# Side-chain substitutions in an antibody Fv against a Bacteroidales SH3 domain-containing protein

The starting design was an antibody Fv, with one heavy and one light variable domain, modelled against an SH3 domain-containing protein from Bacteroidales. Nothing was measured in a lab: the structures were predicted, and each effect was judged from the computed interface.

Target sequence: MEALLTVAFFLLFTNIKLIRKMAIYIVNTQSSNLNVRKEPNTSCDIIGKLAKGTEVEVSSINNGWGTISFNGQTGYVSADYLKLKEVSDDALDALKF

Starting design: VH: EVQLVQSGAEVKKPGASVKVSCKASGFTFTDYSMHWVRQRPGQGLEWIGWINTNNGDTMFDPKFQGKARITVDASISTAYLELSRLRSDDTAVYYCSRGNGGYWGQGTLVTVSS VL: AVVMTQTPLSLPVTLGQPASISCKSSQSYPEDNDDYGVNWFQQRPGQSPKRLIYLVSDRDSGVPDRFSGSGSGTDFTLKISRVEAEDLGVYYCWQGVNDLYTFGQGTKLEIK

Structure prediction before any mutation:
């Protein structure tokens, strides 16, 4: 009984962490475009821009950089200028067994 | 709501060390960098450095290299600034700040007097 | 490393009048300055700094529209269209380049 409950809590906790990492964000700048960068730093090339209000799925945030898919490639945006909209539908589907 | 709460004021003698804490809440601590900033009496803001709160990597303004040490304890969502070989001109308020400066701690006064 | 030079260092004003603060970076990035963008901070007496402007020209949440930022290249400006008593304090520009960060010297906005 206790071991089954422990396993159930672990699985739920793991799925909650996964869901939080796969979330839809909105570019929350007042007016400016948000750069999409090739690497998660301010030393690298800008590979594109996202307009205010653009919705983007962010797979992870590390050191203030959100990882996204941009034109089929991995890109990075400053998470300081994002706001959470909702958990992605794919993450919600992962909770269904 | 994002909060950064710093430890209380410190009084130290020259040659001593001090460790200031900055406890974070209201966000995922390991997702954002933490910065430390110095303000000496009557003077402007000086950037000290940042830490990657996930892996512990740091970056410093050259004038603080070897003087300042920045660490984290992610289990309690806390960043630390340690200053060594204190001198009277290290007397200042020390601030922590998240990422690009959107959130700041209340500041910690460190006084170094002989 | 980047040096941010603010002018003036002291700015006496009459309430209700405009104010303008300049910040010059020693290093230029030729494209938009979004992530290299200049931020502006306000520090009221006895308080922690507060971000007013990010990405050169965007106002932070709750910042009145009398504050505006502009600039490109090496030259950046913070303007207050009509100074109010609550605006008195010290203003700092700030920029990060190559993951190193620098504040300007500060501009003290004070009653004439």
């Amino acid at each position: 009984m206790e071991a089954l409950l422990t396993v159930a809590f672990f699985l739920l906790f793991t799925n909650i962490k996964l869901i939080r990492k796969m979330a839809i964000y909105i570019v929350n700048t007042q007016s400016s475009n948000l750069n999409v960068r090739k690497e998660p730093n301010t030393s690298c090339d800008i590979i594109g821009k996202l307009a205010k209000g653009t919705e983007v799925e962010v797979s992870s945030i590390n050191n203030g950089w959100g990882t996204i898919s941009f034109n089929g490639q991995t890109g990075y945006v400053s998470a300081d200028y994002l706001k959470l909209k909702e958990v992605s539908d794919d993450a919600l589907d992962a909770l269904k067994f | 709501e994002v909060q950064l709460v710093q430890s209380g004021a410190e009084v130290k003698k020259p040659g001593a060390s001090v460790k200031v804490s900055c406890k974070a809440s209201g966000f995922t601590f390991t997702d954002y960098s933490m910065h430390w900033v110095r303000q000496r009496p009557g003077q402007g803001l000086e950037w000290i450095g940042w830490i990657n709160t996930n892996n512990g990597d740091t970056m410093f303004d050259p004038k603080f290299q070897g003087k300042a040490r920045i660490t984290v304890d992610a289990s309690i969502s806390t960043a630390y600034l340690e200053l060594s070989r204190l001198r009277s001109d290290d007397t200042a308020v020390y601030y922590c700040s998240r990422g690009n400066g959107g959130y700041w701690g209340q500041g910690t006064l460190v006084t170094v007097s002989s | 490393a980047v040096v941010m030079t603010q002018t003036p260092l002291s700015l006496p004003v009459t309430l209700g009048q405009p104010a303008s603060i300049s910040c010059k970076s020693s290093q230029s990035y030729p494209e938009d300055n979004d992530d290299y963008g200049v931020n502006w901070f306000q520090q009221r007496p006895g308080q922690s700094p507060k971000r007013l402007i990010y990405l050169v020209s965007d106002r932070d949440s709750g910042v009145p529209d009398r504050f505006s930022g502009s600039g490109s290249g090496t030259d950046f400006t913070l303007k207050i269209s009509r100074v109010e008593a609550e605006d008195l304090g010290v203003y700092y520009c700030w920029q990060g380049v190559n993951d190193l960060y620098t504040f300007g010297q500060g501009t003290k906005l004070e009653i004439k």

Numbering is sequential along each chain, with no antibody numbering scheme applied. Binder residues are labelled heavy or light, and all others belong to the target.

The light chain made most of the starting contacts. Light Y54, L55, D58 and R59, in and beside CDR-L2, lay along the target's T29–S32 loop, with light Y54 and L55 also touching Y81. Light D35 formed a salt bridge with R37, while light Y36 and D99 hydrogen-bonded to the loop around T42. On the other side, heavy D31 and N52 met the I61–G64 stretch, and heavy Y32 and N100 rested on A79 and D80, respectively.

## Trial 1: light Y36→N / light D58→N

Against the target, the light Y36→N / light D58→N variant was predicted to perform worse than the running best, at this point the starting design.

Light Y36, in CDR-L1, had packed on T42 and hydrogen-bonded to the backbone of T42 and S43. Light D58, in CDR-L2, had bonded to the backbone of Q30, S31 and S32 and to both serine side chains. The variant could not be placed reliably, so its new contacts are unknown. Asparagine lacks tyrosine's reach, and it trades one of aspartate's accepting oxygens for a donor. Either change could have hurt, and neither was kept.

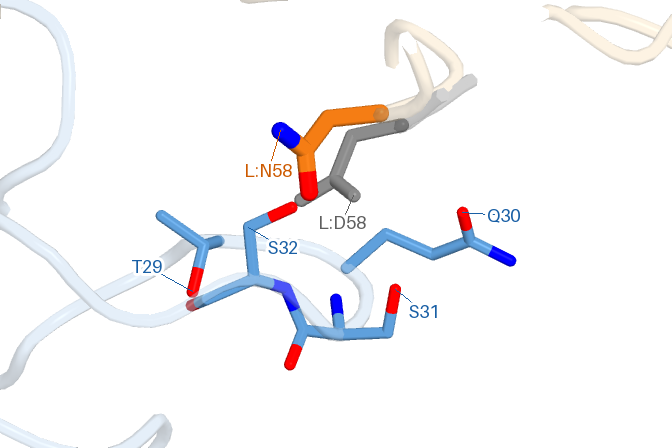
Light D58→N beside target T29–S32, with the variant laid onto the earlier pose, the old side chain gray, the new one orange and target residues blue. Only one of the repeated predictions is pictured each time, with dashes for its possible hydrogen bonds; the text follows the consensus of the predictions, so the two can differ.

## Trial 2: light V97→M

With light V97→M, the binder was predicted to grip the target better, and this became the running best.

Valine at this CDR-L3 position only grazed T42, and methionine did no more. The new contacts came from its neighbours: the light G96 backbone hydrogen-bonded to T42, and light D99 packed on N41. Replacing a β-branched residue with a more flexible one may have let the loop settle closer to the target.

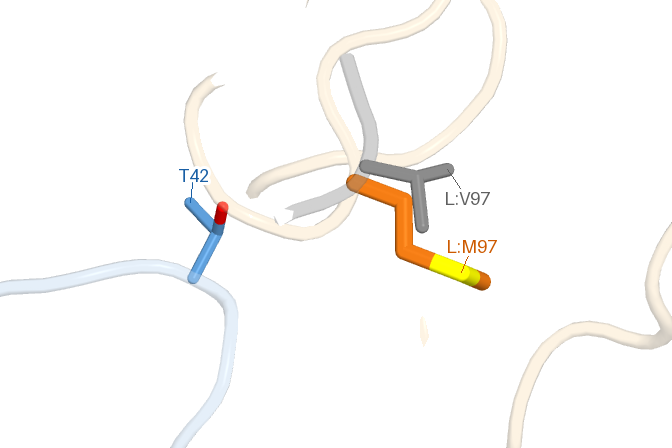
Light V97→M beside target T42.

## Trial 3: heavy N52→K

Variant heavy N52→K behaved in the model as a severely compromised binder and was dropped.

In the running best, this CDR-H2 asparagine hydrogen-bonded to N62 and packed on N63. With lysine, no dependable pose emerged. A long, charged side chain was probably a poor fit where a short, neutral amide had sat close against two target asparagines.

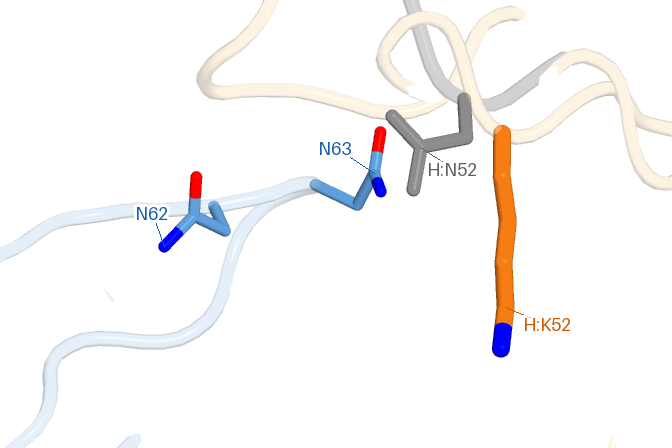
Heavy N52→K beside target N62 and N63.

## Trial 4: heavy N100→E / light Y36→E

When heavy N100→E / light Y36→E was introduced into the running best, predicted binding declined sharply.

Heavy N100, in CDR-H3, had packed on D80 and Y81 and made a backbone hydrogen bond to D80. Light Y36 had packed on R37 and T42. The variant's position on the target was uncertain. A glutamate next to D80 would be expected to repel it, while the light-chain substitution removed an aromatic packing surface. Their effects could not be separated, and both were discarded.

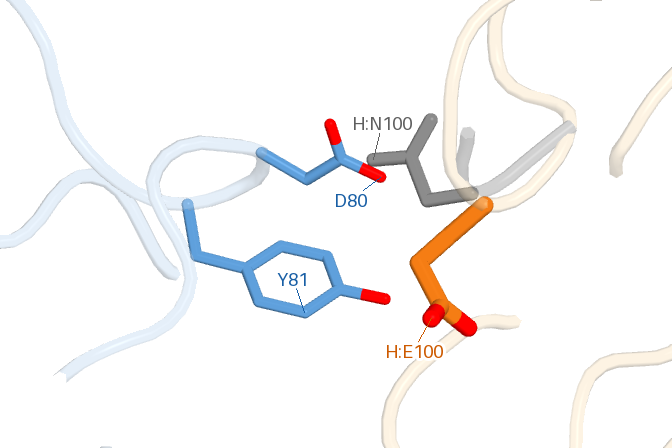
Heavy N100→E beside target D80 and Y81.

## Trial 5: light Y54→P / light D58→E

The light Y54→P / light D58→E binder was expected to bind the target far less readily, and the running best stood.

Light Y54, a framework residue just before CDR-L2, had packed on T29 and Y81 and hydrogen-bonded to the Q30 backbone. Light D58 had bonded along the same target loop. The model found no convincing pose afterwards. Proline removes both ring and hydroxyl and can distort the backbone. Glutamate keeps the charge but adds a methylene, which may misplace the carboxylate in a close-fitting network.

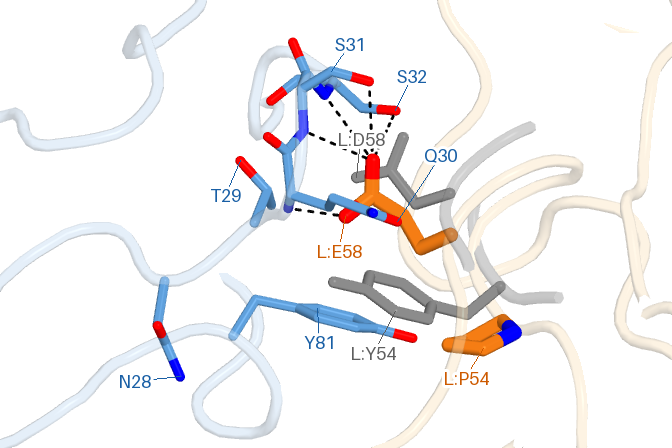
Light Y54→P / light D58→E beside target N28–S32 and Y81.

## Trial 6: heavy D31→N / light D32→S

The heavy D31→N / light D32→S variant was predicted to perform on par with the running best, which stayed unchanged.

In CDR-H1, asparagine kept the aspartate's packing on I61 and its backbone-to-backbone bonds with N63 and G64, none of which requires a charge. In CDR-L1, light D32 had made a salt bridge with K49 and a backbone hydrogen bond to N35, whereas serine made no lasting contact. That salt bridge therefore looked dispensable, at least in this pairing.

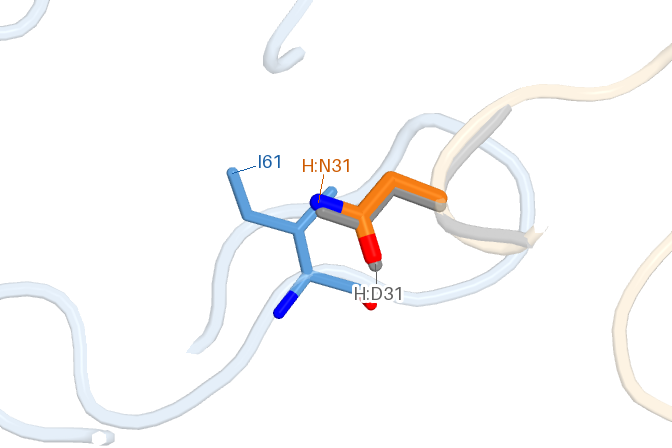
Heavy D31→N beside target I61.

## Trial 7: heavy G99→Y / light D32→Q

With heavy G99→Y / light D32→Q, the modelled grip was much worse, and the pair was set aside.

Heavy G99, in CDR-H3, had only brushed D80. Tyrosine packed on G64 and D80 and hydrogen-bonded to S78. Nearby, heavy Y32 gained packing on G64 and light R51 formed a salt bridge with D80, while heavy N100 lost its backbone bond to D80. Light Q32 gave up the contacts with K49 and N35.

Since serine had given up those same contacts without apparent cost, the bulky tyrosine is the likelier cause, though it was not tested alone. Its added contacts did not translate into better predicted binding.

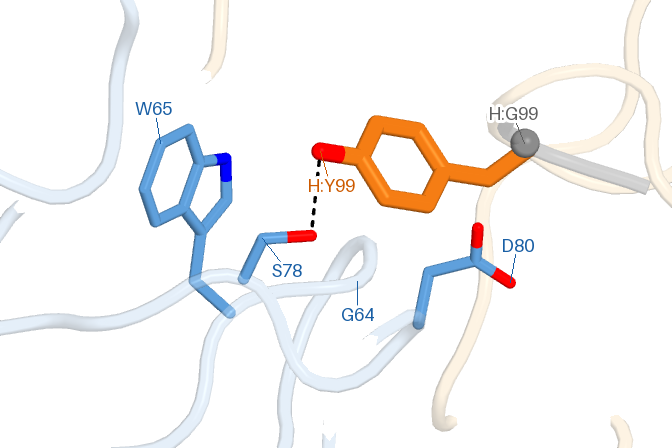
Heavy G99→Y beside target G64, W65, S78 and D80.

## Trial 8: heavy D31→Q / light L55→D

Variant heavy D31→Q / light L55→D came out of the prediction as a far weaker binder and was not carried forward.

Heavy D31 had lain against I61, and light L55, in CDR-L2, had packed on T29, S32 and Y81. No trustworthy pose remained. Aspartate at light 55 would put a charge against the Y81 ring in place of a hydrophobic contact, a plausible penalty. The longer glutamine at heavy 31 may also have contributed.

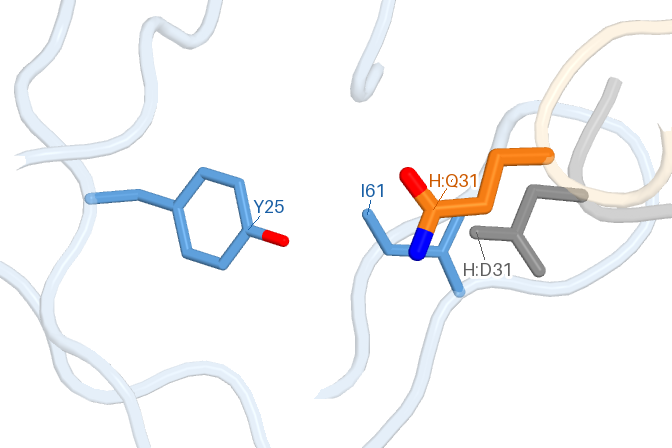
Heavy D31→Q beside target Y25 and I61, with the variant laid onto the earlier pose.

## Trial 9: light L55→Y / light M97→H

When light L55→Y / light M97→H was introduced, computed binding fell steeply, and both substitutions were dropped.

Light L55 had fitted among T29, S32 and Y81, while light M97 had been at the edge of T42. The variant's placement was again unreliable. Tyrosine may be too large for the space leucine occupied. Histidine could also have upset CDR-L3, since trial 2 showed that this position mattered despite little direct contact.

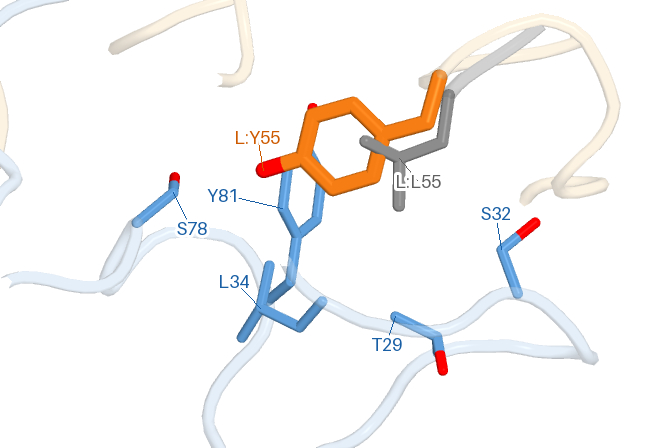
Light L55→Y beside target T29, S32, L34, S78 and Y81, with the variant laid onto the earlier pose.

## Trial 10: light N39→Y

With light N39→Y, the binder was predicted to bind much less readily, so the running best stood.

This CDR-L1 asparagine had made only glancing contact with Y81, and the tyrosine gained a hydrogen bond to it. The contacts do not explain the decline. One possibility is that the large ring crowded a region where several binder residues already converged on Y81.

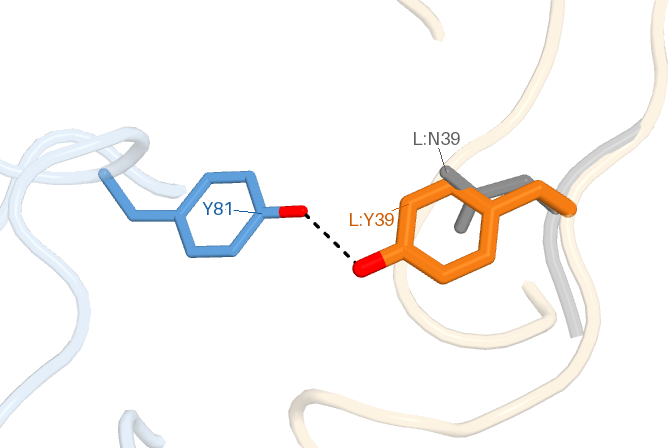
Light N39→Y beside target Y81.

## Trial 11: light D32→E / light L55→I

The light D32→E / light L55→I variant was predicted to outperform the running best and replaced it.

Light E32 only skimmed K49, losing the aspartate's salt bridge and its backbone bond to N35. Light I55 still packed on S32 and Y81 but no longer on T29. The gains lay elsewhere in CDR-L1: light D35 now packed on L34 and Y81, and light Y36 on W65. Light N98 lost its packing on S43.

Isoleucine preserved leucine's size and hydrophobicity, and the pair may have let CDR-L1 seat more snugly. Neither substitution can be credited alone.

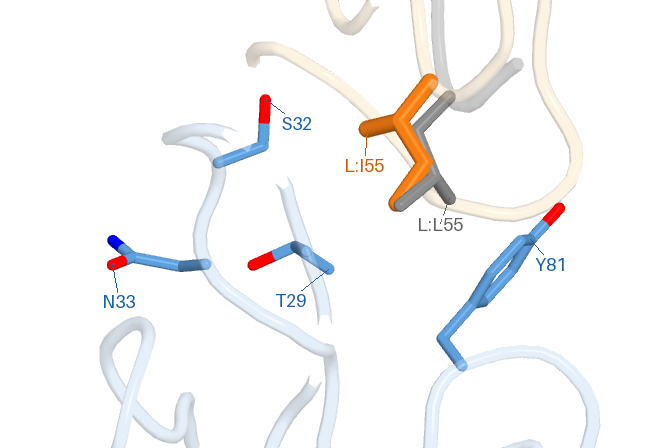
Light L55→I beside target T29, S32, N33 and Y81.

## Trial 12: light R59→E

With light R59→E, the predicted grip was worse, and the arginine was retained.

Both residues hydrogen-bonded to Q30 through their own backbone, so the direct contact survived. Farther away, heavy N52 lost its bond to N62 and light D99 its bond to S43. Reversing the charge beside light D58 may have shifted CDR-L2 or the overall pose, but the local contacts give no clear explanation.

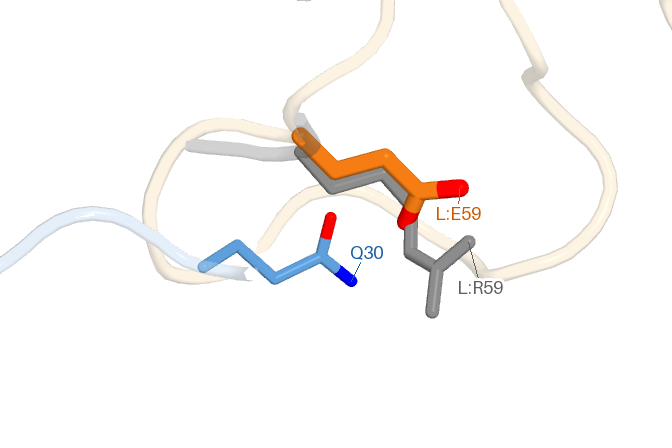
Light R59→E beside target Q30.

## Trial 13: heavy Y32→F / light D58→E

Variant heavy Y32→F / light D58→E was modelled as a badly compromised binder and was discarded.

Heavy Y32, in CDR-H1, had packed on A79, and light D58 had held its hydrogen bonds along Q30–S32. Both substitutions look conservative, removing a hydroxyl and adding a methylene, yet the model could not settle on a pose. Every variant that replaced light D58 had now fared worse, suggesting that its length and charge both matter. However, each carried a second substitution, and a role for the tyrosine hydroxyl remains possible.

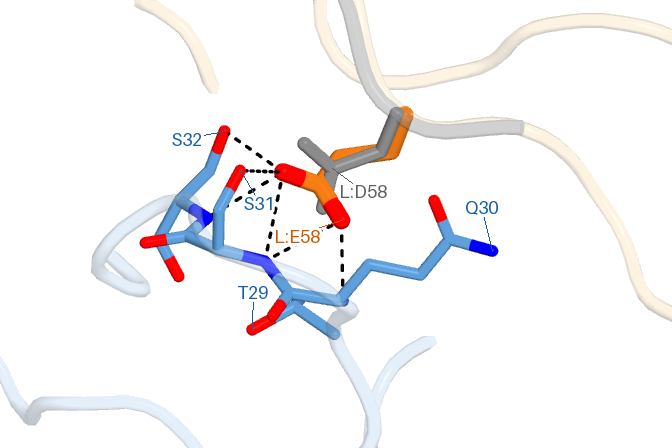
Light D58→E beside target T29–S32.

## Trial 14: heavy G99→P

When heavy G99→P was introduced, predicted binding improved, giving a new running best.

Glycine had lightly touched D80, and proline made no steady contact at all. Around it, heavy R98 gained a salt bridge with D80, and heavy Y32 gained packing on G64 and D80. Heavy N100 lost its hydrogen bonds to D80 and Y81, and heavy N52 its bond to N62. Proline restricts the backbone without the bulk of the tyrosine tried earlier, so it may have held CDR-H3 in a shape that presented the arginine to D80.

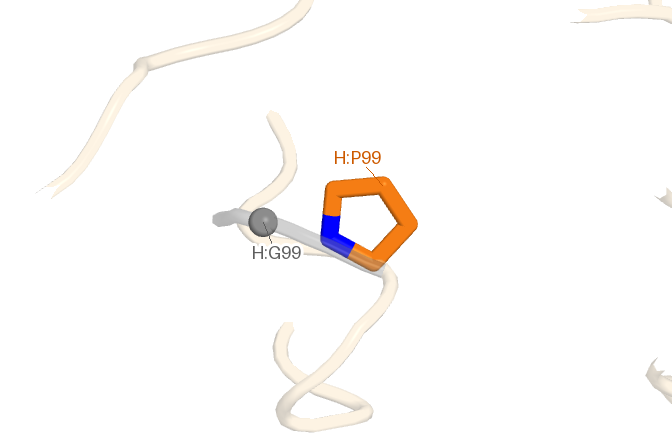
Heavy G99→P, with the earlier binder laid onto the new pose and no target residue near enough to be drawn.

## Trial 15: heavy D31→N

With heavy D31→N, the binder was expected to bind the target about as before, and the aspartate stayed.

Packing on I61 and the backbone bonds with N63 and G64 were unchanged. Tested alone, the substitution supported the reading from trial 6 that this position did not need a negative charge.

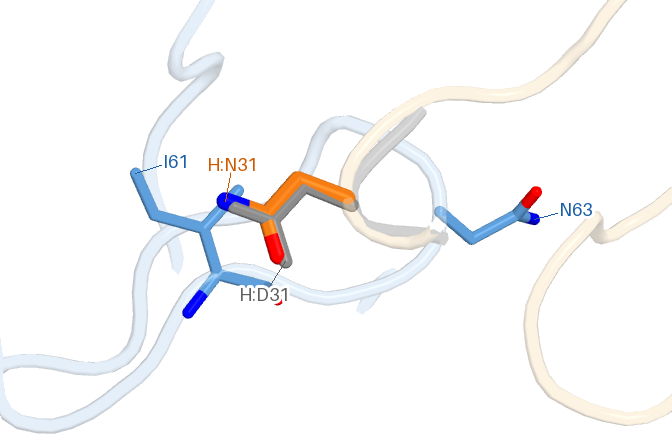
Heavy D31→N beside target I61 and N63.

## The overall best design

The best design came from trial 14 and carried heavy G99→P / light D32→E / light L55→I / light V97→M. It was predicted to bind far better than the start, with a confidently modelled interface.

Final design: VH: EVQLVQSGAEVKKPGASVKVSCKASGFTFTDYSMHWVRQRPGQGLEWIGWINTNNGDTMFDPKFQGKARITVDASISTAYLELSRLRSDDTAVYYCSRPNGGYWGQGTLVTVSS VL: AVVMTQTPLSLPVTLGQPASISCKSSQSYPEENDDYGVNWFQQRPGQSPKRLIYIVSDRDSGVPDRFSGSGSGTDFTLKISRVEAEDLGVYYCWQGMNDLYTFGQGTKLEIK

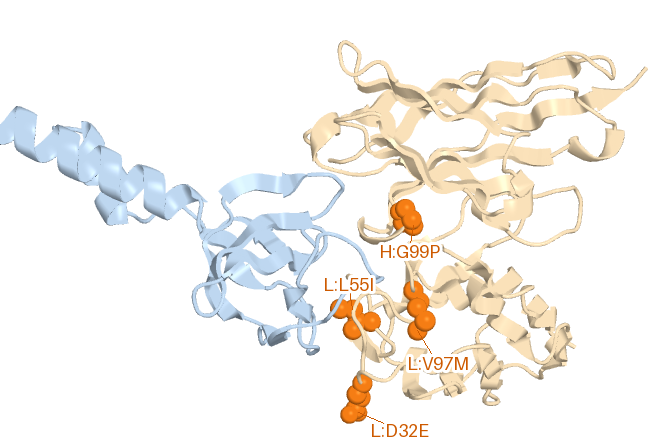
The whole final complex, with the target pale blue, the binder pale orange and the side chains that differ from the start as orange spheres.

## What this target wants from a binder

The predictions favor a short carboxylate at light 58, bonding along the target's Q30–S32 loop. Beside it they favor tyrosine at light 54, a leucine-sized aliphatic residue at light 55 against Y81, and arginine over glutamate at light 59. In the final model, light D34 and D35 paired with R37, light E31 paired with K49, and light Y36 packed on T42, W65 and S78. CDR-L3 held the N41–S43 loop through light G96, N98 and D99.

On the heavy side, the predictions favor a short aspartate or asparagine at position 31 against I61, and asparagine over lysine at 52. D80 was met by heavy R98, Y32 and N100. Proline at heavy 99 and methionine at light 97 each helped with little or no direct contact, probably by shaping their loops.

The predictions argue against tyrosine at light 39 and, less firmly because the substitutions came in pairs, against bulky rings at heavy 99 or light 55, acids at heavy 100 or light 55, and replacing light Y36, Y54 or D58. Overall, they favor preserving the close fit around Q30–S32 and Y81 and adjusting loop shape over adding large side chains to gain contacts.